The target is a flavin reductase family protein from Schaedlerella.

Target sequence: MNKKQFMDLPDGIKEEWWGFHWLEHVTAIPAPLALVTGYKENGLANGTMQSWFCFSSVKHFYCIFGSVNKYTHMYEIASGKRQLVINFPDRACLENCMATVKNNSYEIDELSASGLHYHDGSNVKAPVVEECFLNLECEVEWEKELFEGSDHVALCVRIVWESLRLGISNY

Starting minibinder sequence: MSKSERMIASLYDLAIGGEPGHLEFQAKKKGMTKEEILEIAKKIKKKLNYSEKNFQKFIKILDEIFA

Structure prediction before any mutation:
């Protein structure tokens, strides 16, 4: 892509855009927000909000997401049981999904504590969140440190099952 | 920074950011005492120039975990 410019500015785009660094504008792309779930070693459910998702379907269906901090419950699950679900919320359940951030004690069921309902995946031992309209059942394929020695990794997961619920209530 | 210092720095950021459960989990898993964690956190505070406000918030969280 040429770094220079819009050739024709849409109405409402101000000329001060011309004076801004081009990369700042092109990196303002919205990213999906999803709840990634798995079972902790004690059998209780974990939920973690993630937002950096990238999909590829060369031979298999893959998702790369992160970053994932190596000291979190999510990483323990990803490096141990290696089975996760990516659950996409609508507006109706987003607040409940966000509550998993603070309801994150190891000794609780984070999904139930956040007002969410779930069942075991069809192809993985991980929670499928019933309020979410799209659920991707995943097996961890690999992890990669963001840079050598980083405490953060990107995770590549292979999507082995998917469910899409139509008719989720709007609000 | 040592491996322990990097771990505590990560756990500090998670706790201050509203996710204290990871600190609780790692402390239990590693068999760390409140005093050991606090000693490391004091070293990190100086190295990473943590704000006094956040450091006091971290101490409160740590007290709650080990209460």
């Amino acid at each position: 892509m040429n770094k220079k410019q819009f050739m024709d500015l849409p109405d409402g785009i101000k000329e001060e855009w011309w004076g801004f660094h081009w990369l700042e504008h092109v990196t303002a792309i919205p990213a999906p927000l999803a709840l990634v779930t798995g079972y902790k070693e004690n059998g209780l459910a974990n939920g973690t909000m993630q937002s950096w998702f990238c999909f590829s379907s060369v031979k298999h269906f893959y998702c790369i997401f992160g970053s994932v901090n190596k000291y979190t419950h999510m990483y323990e699950i990803a490096s141990g049981k290696r089975q996760l679900v990516i659950n996409f919320p609508d507006r109706a359940c987003l607040e409940n999904c966000m509550a998993t951030v603070k309801n994150n004690s190891y000794e609780i069921d984070e999904l139930s504590a956040s007002g969410l309902h779930y069942h075991d995946g069809s192809n993985v031992k991980a929670p499928v969140v019933e309020e979410c309209f799209l659920n991707l059942e995943c097996e961890v394929e690999w992890e990669k440190e963001l840079f050598e020695g980083s405490d953060h990794v990107a995770l590549c997961v292979r999507i082995v099952w998917e469910s899409l619920r139509l008719g989720i209530s709007n609000y | 920074m040592s491996k322990s210092e990097r771990m505590i720095a990560s756990l500090y950021d998670l706790a201050i950011g509203g996710e204290p459960g990871h600190l609780e989990f790692q402390a239990k898993k590693k068999g760390m005492t409140k005093e050991e964690i606090l000693e490391i956190a004091k070293k990190i505070k100086k190295k990473l120039n943590y704000s006094e406000k956040n450091f006091q918030k971290f101490i409160k969280i740590l007290d709650e975990i080990f209460a």

All structures and binding outcomes here are computed predictions, and none has been tested by experiment.

## Step 1: R6N and K29W

Together, R6N and K29W are predicted to weaken binding to the target. The binder trades two positive charges for a small amide in helix 1 and a bulky aromatic ring in helix 2. Neither the start nor the variant can be placed reliably on the target, so contacts cannot explain the loss or assign it to either change. The start remains the working design.

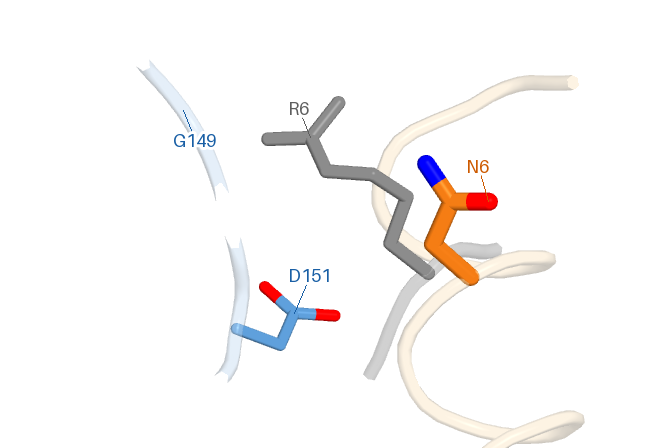
R6N, with the old side chain in gray, the new one in orange, and target residues Gly149 and Asp151 in blue. Dashes in these pictures mark polar contacts in a single prediction; the description keeps to bonds found in a majority of the models.

## Step 2: M7L

Within the binder, the M7L change does not appreciably alter predicted affinity. Leucine, a branched hydrophobe, replaces flexible methionine in helix 1 and rests against target Tyr71. The placement of Met7 is uncertain, so this contact may not be new, and one hydrophobic side chain may simply stand in for another. Met7 stays.

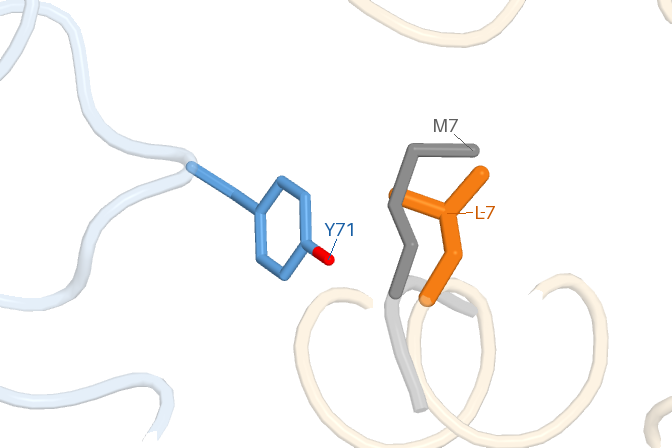
M7L beside target Tyr71.

## Step 3: E24L

Applied to the working design, E24L is expected to disfavor binding. An acidic side chain in helix 2 becomes hydrophobic, but neither version docks convincingly, which leaves the cause unresolved. The change is dropped.

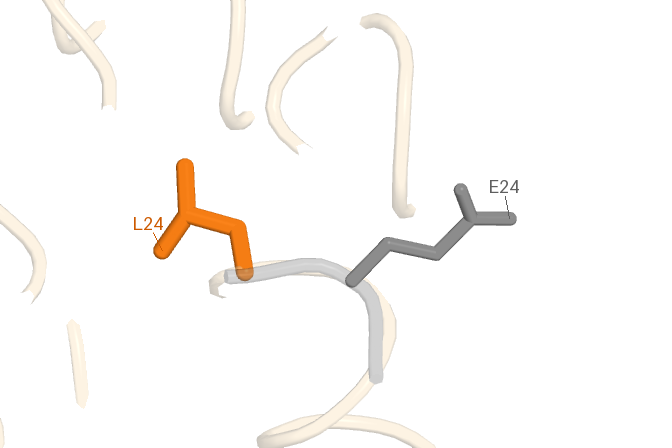
E24L, with the old binder overlaid on the new pose and no target residue near enough to draw.

## Step 4: K28R

If the binder acquires K28R, the modelled complex is about as stable as before. Arginine preserves the positive charge at this helix 2 position and forms a salt bridge with target Glu107, whereas Lys28 has no reliably assigned partner. A plausible ion pair need not improve the interface as a whole, and Lys28 is retained.

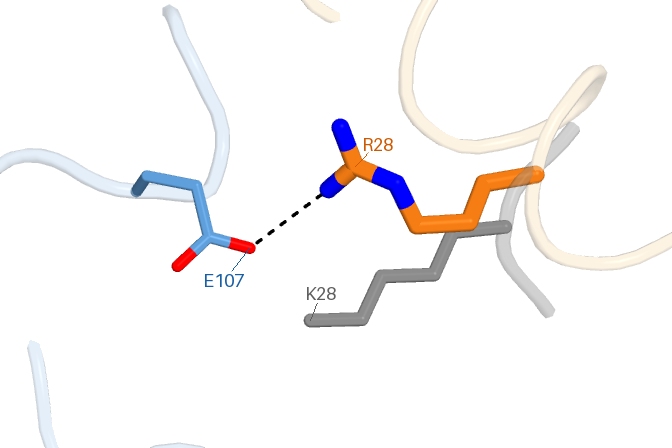
K28R with target Glu107.

## Step 5: E24K

The E24K variant is predicted to engage the target about as strongly as the working design does. The charge at this helix 2 site is reversed, and the docking remains uncertain. Since leucine fares worse here, polarity may matter more than the sign of the charge. Glu24 stays.

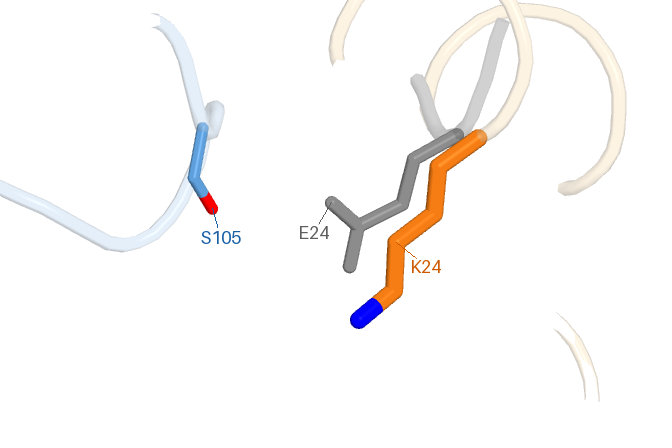
E24K near target Ser105.

## Step 6: H22N

H22N leaves predicted binding essentially unchanged. In helix 2, an imidazole ring gives way to a smaller amide that can also donate and accept hydrogen bonds. Without a dependable binding geometry for either version, the result says little about the role of this position. The working design keeps His22.

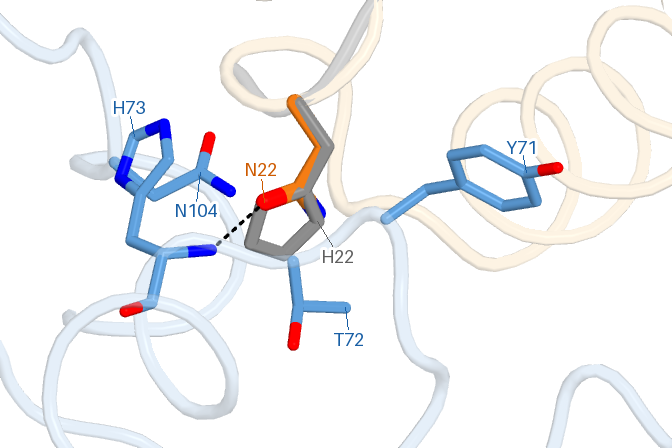
H22N with target Tyr71, Thr72, His73 and Asn104, the old binder overlaid on the new pose.

## Step 7: E24D

The E24D change makes little difference to the binder's computed affinity. Aspartate keeps the negative charge in helix 2 on a shorter side chain, and again no contacts can be assigned with confidence. The result fits the tentative idea that position 24 accepts charged residues more readily than leucine. The change is not carried forward.

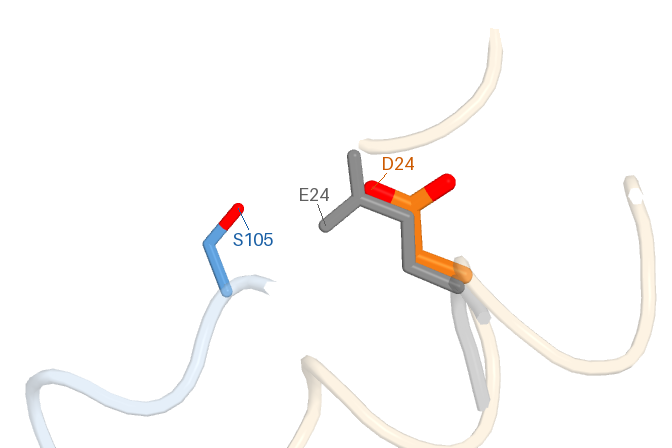
E24D near target Ser105.

## Step 8: M7P

Applied to the working design, M7P is predicted to be neutral for binding. Proline lacks the backbone NH that helical hydrogen bonding requires, so a penalty in helix 1 would be unsurprising. Neither design has a well-defined docking, however, and there may be little interface to lose. Met7 remains.

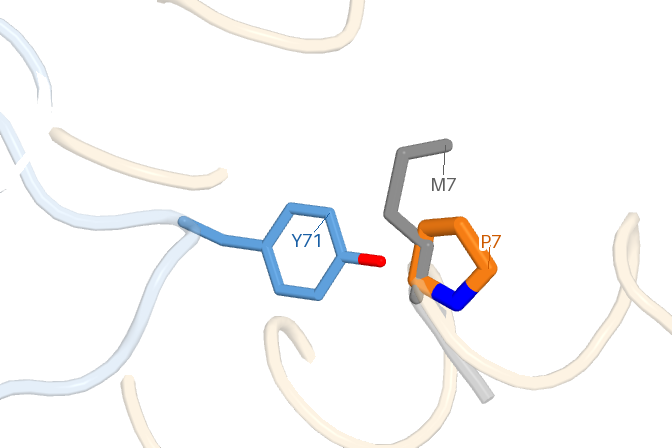
M7P beside target Tyr71.

## Step 9: G21S

With G21S in the binder, the complex is expected to be about as stable as before. Ser21, near the start of helix 2, lies against target Asn104 and hydrogen bonds to its backbone and side chain. The contacts of Gly21 are uncertain at this stage, and those of serine bring no evident net gain. Gly21 is kept.

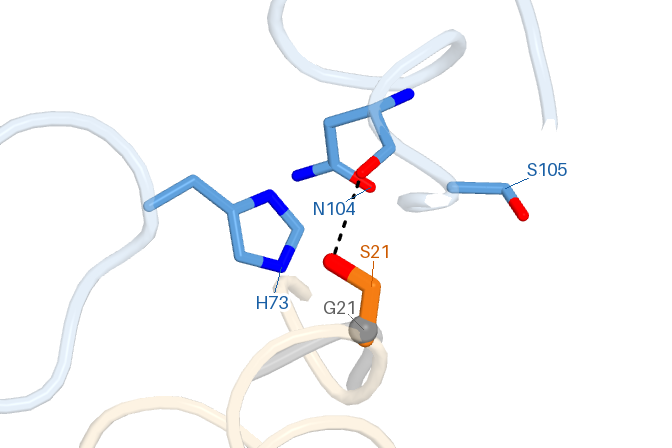
G21S with target His73, Asn104 and Ser105, the old binder overlaid on the new pose.

## Step 10: K28A and K29I

The variant carrying K28A and K29I is predicted to engage the target less strongly than the working design does. Adjacent lysines in helix 2 become nonpolar, with no trustworthy contacts to account for the result. Step 1 also removes Lys29 and fares worse, but neither step isolates that position. Both lysines stay.

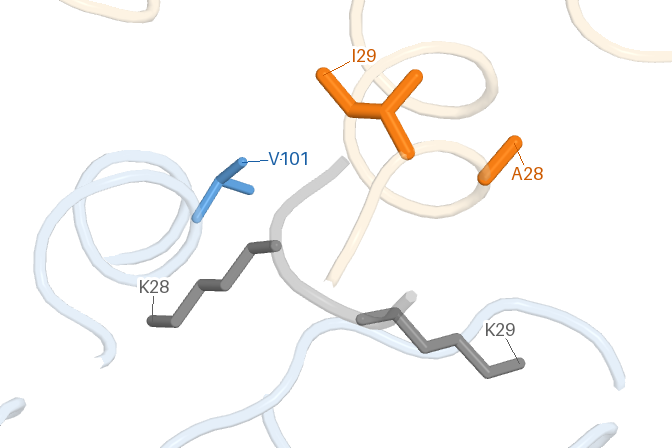
K28A and K29I with target Val101, the old binder overlaid on the new pose.

## Step 11: F25W

F25W strengthens predicted binding to the target. With Phe25 the binder has no well-defined placement, whereas Trp25 in helix 2 settles against target Thr72, His73, Glu76 and Tyr106. The indole offers a broader surface than a phenyl ring, suited to covering aromatic neighbors and the nonpolar parts of polar side chains. It probably anchors the binder by spanning this patch of helix and loops. Trp25 enters the working design.

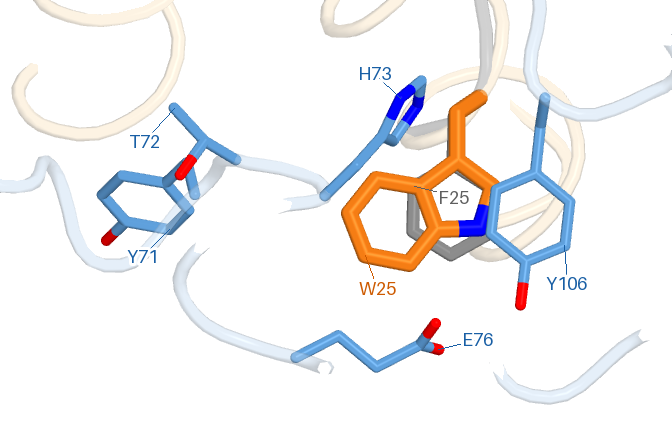
F25W with target Tyr71, Thr72, His73, Glu76 and Tyr106, the old binder overlaid on the new pose.

## Step 12: S10N

Within the binder, the S10N change increases predicted affinity. Ser10 in helix 1 contacts only target Tyr71. Asn10 preserves that contact and also reaches target Asn69 and Asp151, packing against them and forming hydrogen bonds. The longer, neutral amide appears to have the reach and polarity needed to link these target loops. Asn10 joins Trp25 in the working design.

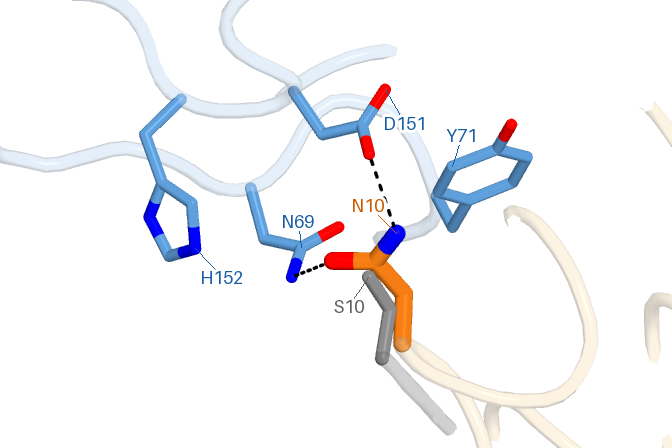
S10N among target Asn69, Tyr71, Asp151 and His152.

## Step 13: N10D and E24D

Applied together to the working design, N10D and E24D are predicted to disfavor binding. Asp10 still touches target Asn69 and gains a salt bridge with target Lys14, but it loses the hydrogen bonds of Asn10 and brings a negative charge close to target Asp151. In helix 2, Glu24 grazes target Ser105, while Asp24 has no persistent partner. The binder also shifts: its Gln26 now leans on target Tyr71, and its Arg6 loses a hydrogen bond to the backbone of target Gly149.

Charge repulsion and the loss of the amide donor at position 10 are the likeliest causes. E24D alone is neutral in step 7, although that comparison involves an earlier design and cannot rule out a contribution here. Neither change is kept.

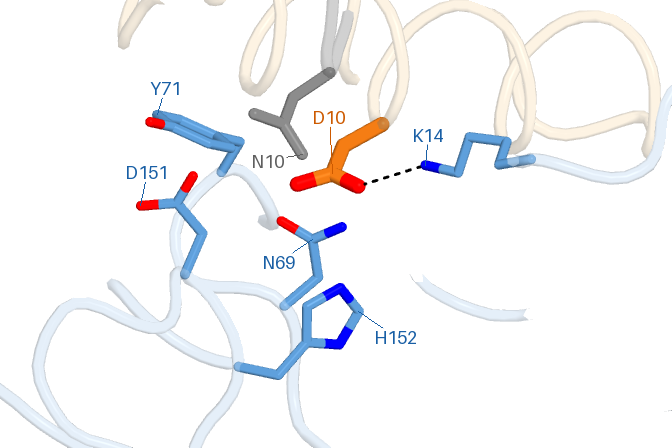
N10D with target Lys14, Asn69, Tyr71, Asp151 and His152.

## Step 14: P20K

If the binder acquires P20K, the complex is expected to be more stable. Pro20, at the beginning of helix 2, only brushes target Lys102 and Asn104, and Lys20 makes just a glancing contact with Asn104. These contacts do not explain the gain. Replacing proline may let the end of the helix adjust to the target, but that is conjecture. Lys20 is carried forward.

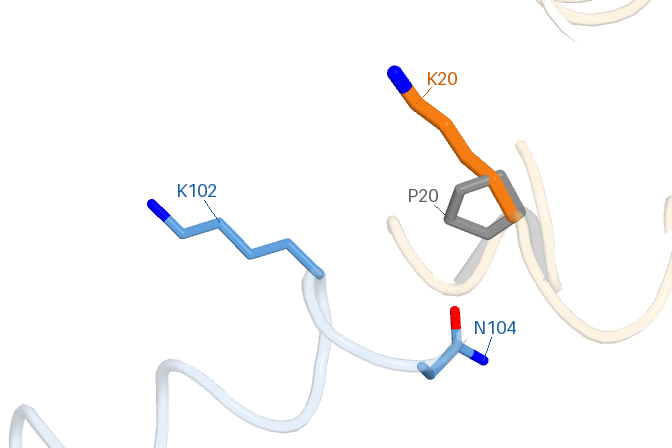
P20K near target Lys102 and Asn104.

## Step 15: S2T

The S2T variant is modelled as engaging the target about as strongly as the working design does. Position 2 lies in the binder's N-terminal loop, where neither serine nor threonine makes lasting contact with the target. The added methyl group presumably has nothing to bind against, and Ser2 stays.

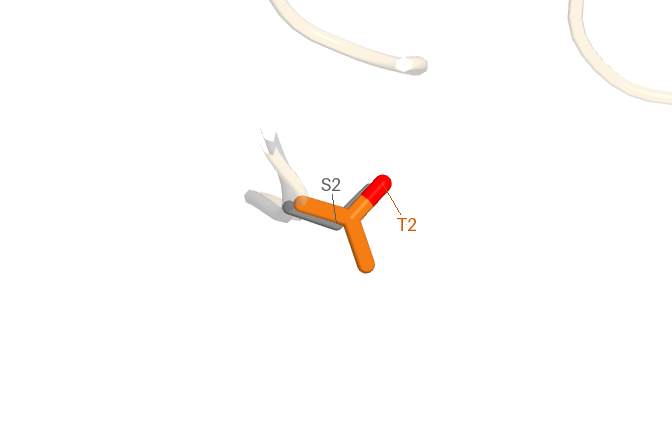
S2T, with no target residue near enough to draw.

## Step 16: H22Q

H22Q is predicted to leave binding much as it is. Like His22, Gln22 fits against target Thr72 and His73 and hydrogen bonds to the His73 backbone. It exchanges a hydrogen bond to target Asn104 for one to the His73 side chain, while binder Gln26 gains packing with target Tyr71. Glutamine seems to reproduce most of what histidine supplies, with the differences roughly cancelling. His22 is retained.

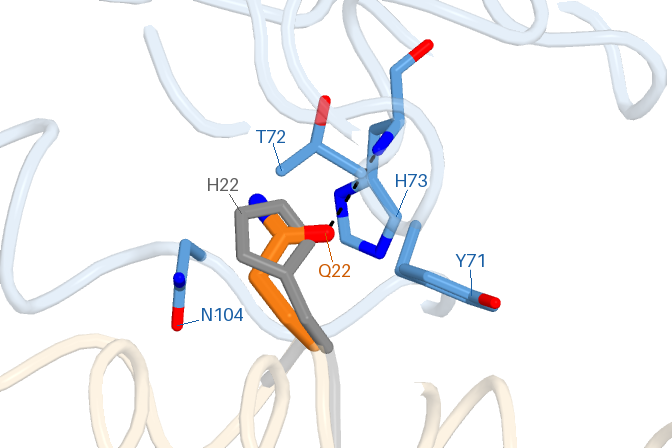
H22Q with target Tyr71, Thr72, His73 and Asn104.

## Step 17: D13S and Q26W

Within the binder, the changes D13S and Q26W together increase computed affinity. Position 13 in helix 1 makes no sustained target contact as either aspartate or serine. In helix 2, Trp26 hydrogen bonds to the backbone of target Tyr71, as Gln26 does, and also packs against that residue. An indole combines an NH donor with a broad nonpolar face, which makes Q26W the more visible explanation. D13S is not tested separately, however, and removing its charge may also help. Both changes are kept.

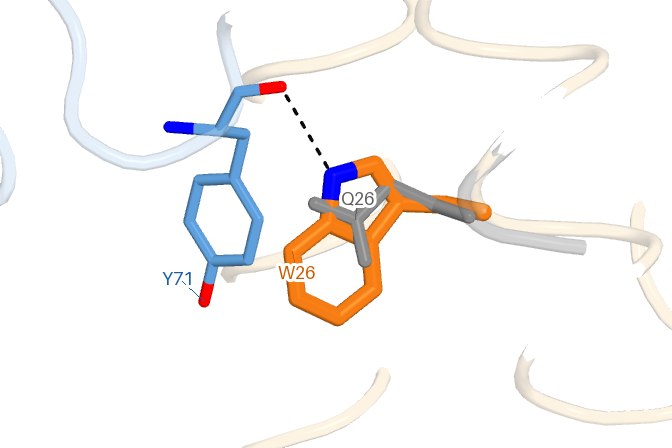
Q26W beside target Tyr71.

## The final design

The best design carries S10N, D13S, P20K, F25W and Q26W. It is predicted to bind far better than the start, and its interface is modelled with confidence.

Final sequence: MSKSERMIANLYSLAIGGEKGHLEWWAKKKGMTKEEILEIAKKIKKKLNYSEKNFQKFIKILDEIFA

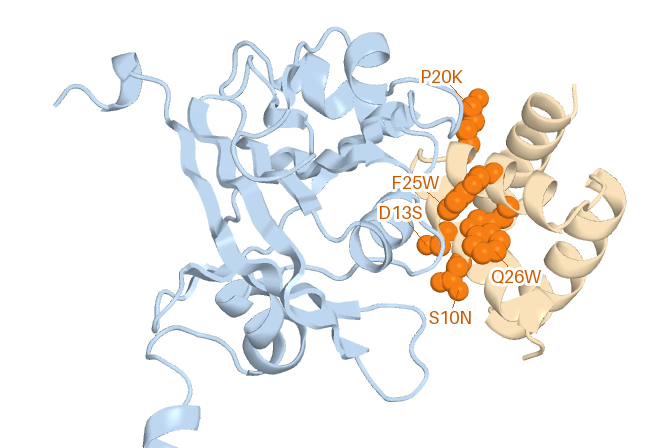
The final complex, with the target in pale blue, the binder in pale orange, and side chains that differ from the start as orange spheres.

## What the target favors

The predictions favor large aromatic side chains on binder helix 2. Trp25 covers target Thr72, His73, Glu76 and Tyr106, while Trp26, introduced along with Ser13, offers target Tyr71 both packing and a hydrogen bond to its backbone. Binder position 22 suits a polar residue, histidine or glutamine, that can lie against target Thr72 and His73 and bond to the His73 backbone. Nearby, the backbone of binder Gly21 hydrogen bonds to target Asn104, and binder Glu19 rests on target Val101.

On helix 1, the predictions favor a neutral amide at position 10, linking target Asn69 and Asp151. Binder Arg6 supplies a positive partner for Asp151 and a hydrogen bond to the backbone of target Gly149. Hydrophobic binder residues complete this face, with Met7 on target Tyr71 and Leu14 on target Asn69 and Thr72.

The main feature to avoid appears to be a negative charge at binder position 10, next to target Asp151, although the evidence comes from a paired change. More tentatively, results from before the docking becomes well defined argue against leucine at position 24 and against removing Lys29 together with Arg6 or Lys28.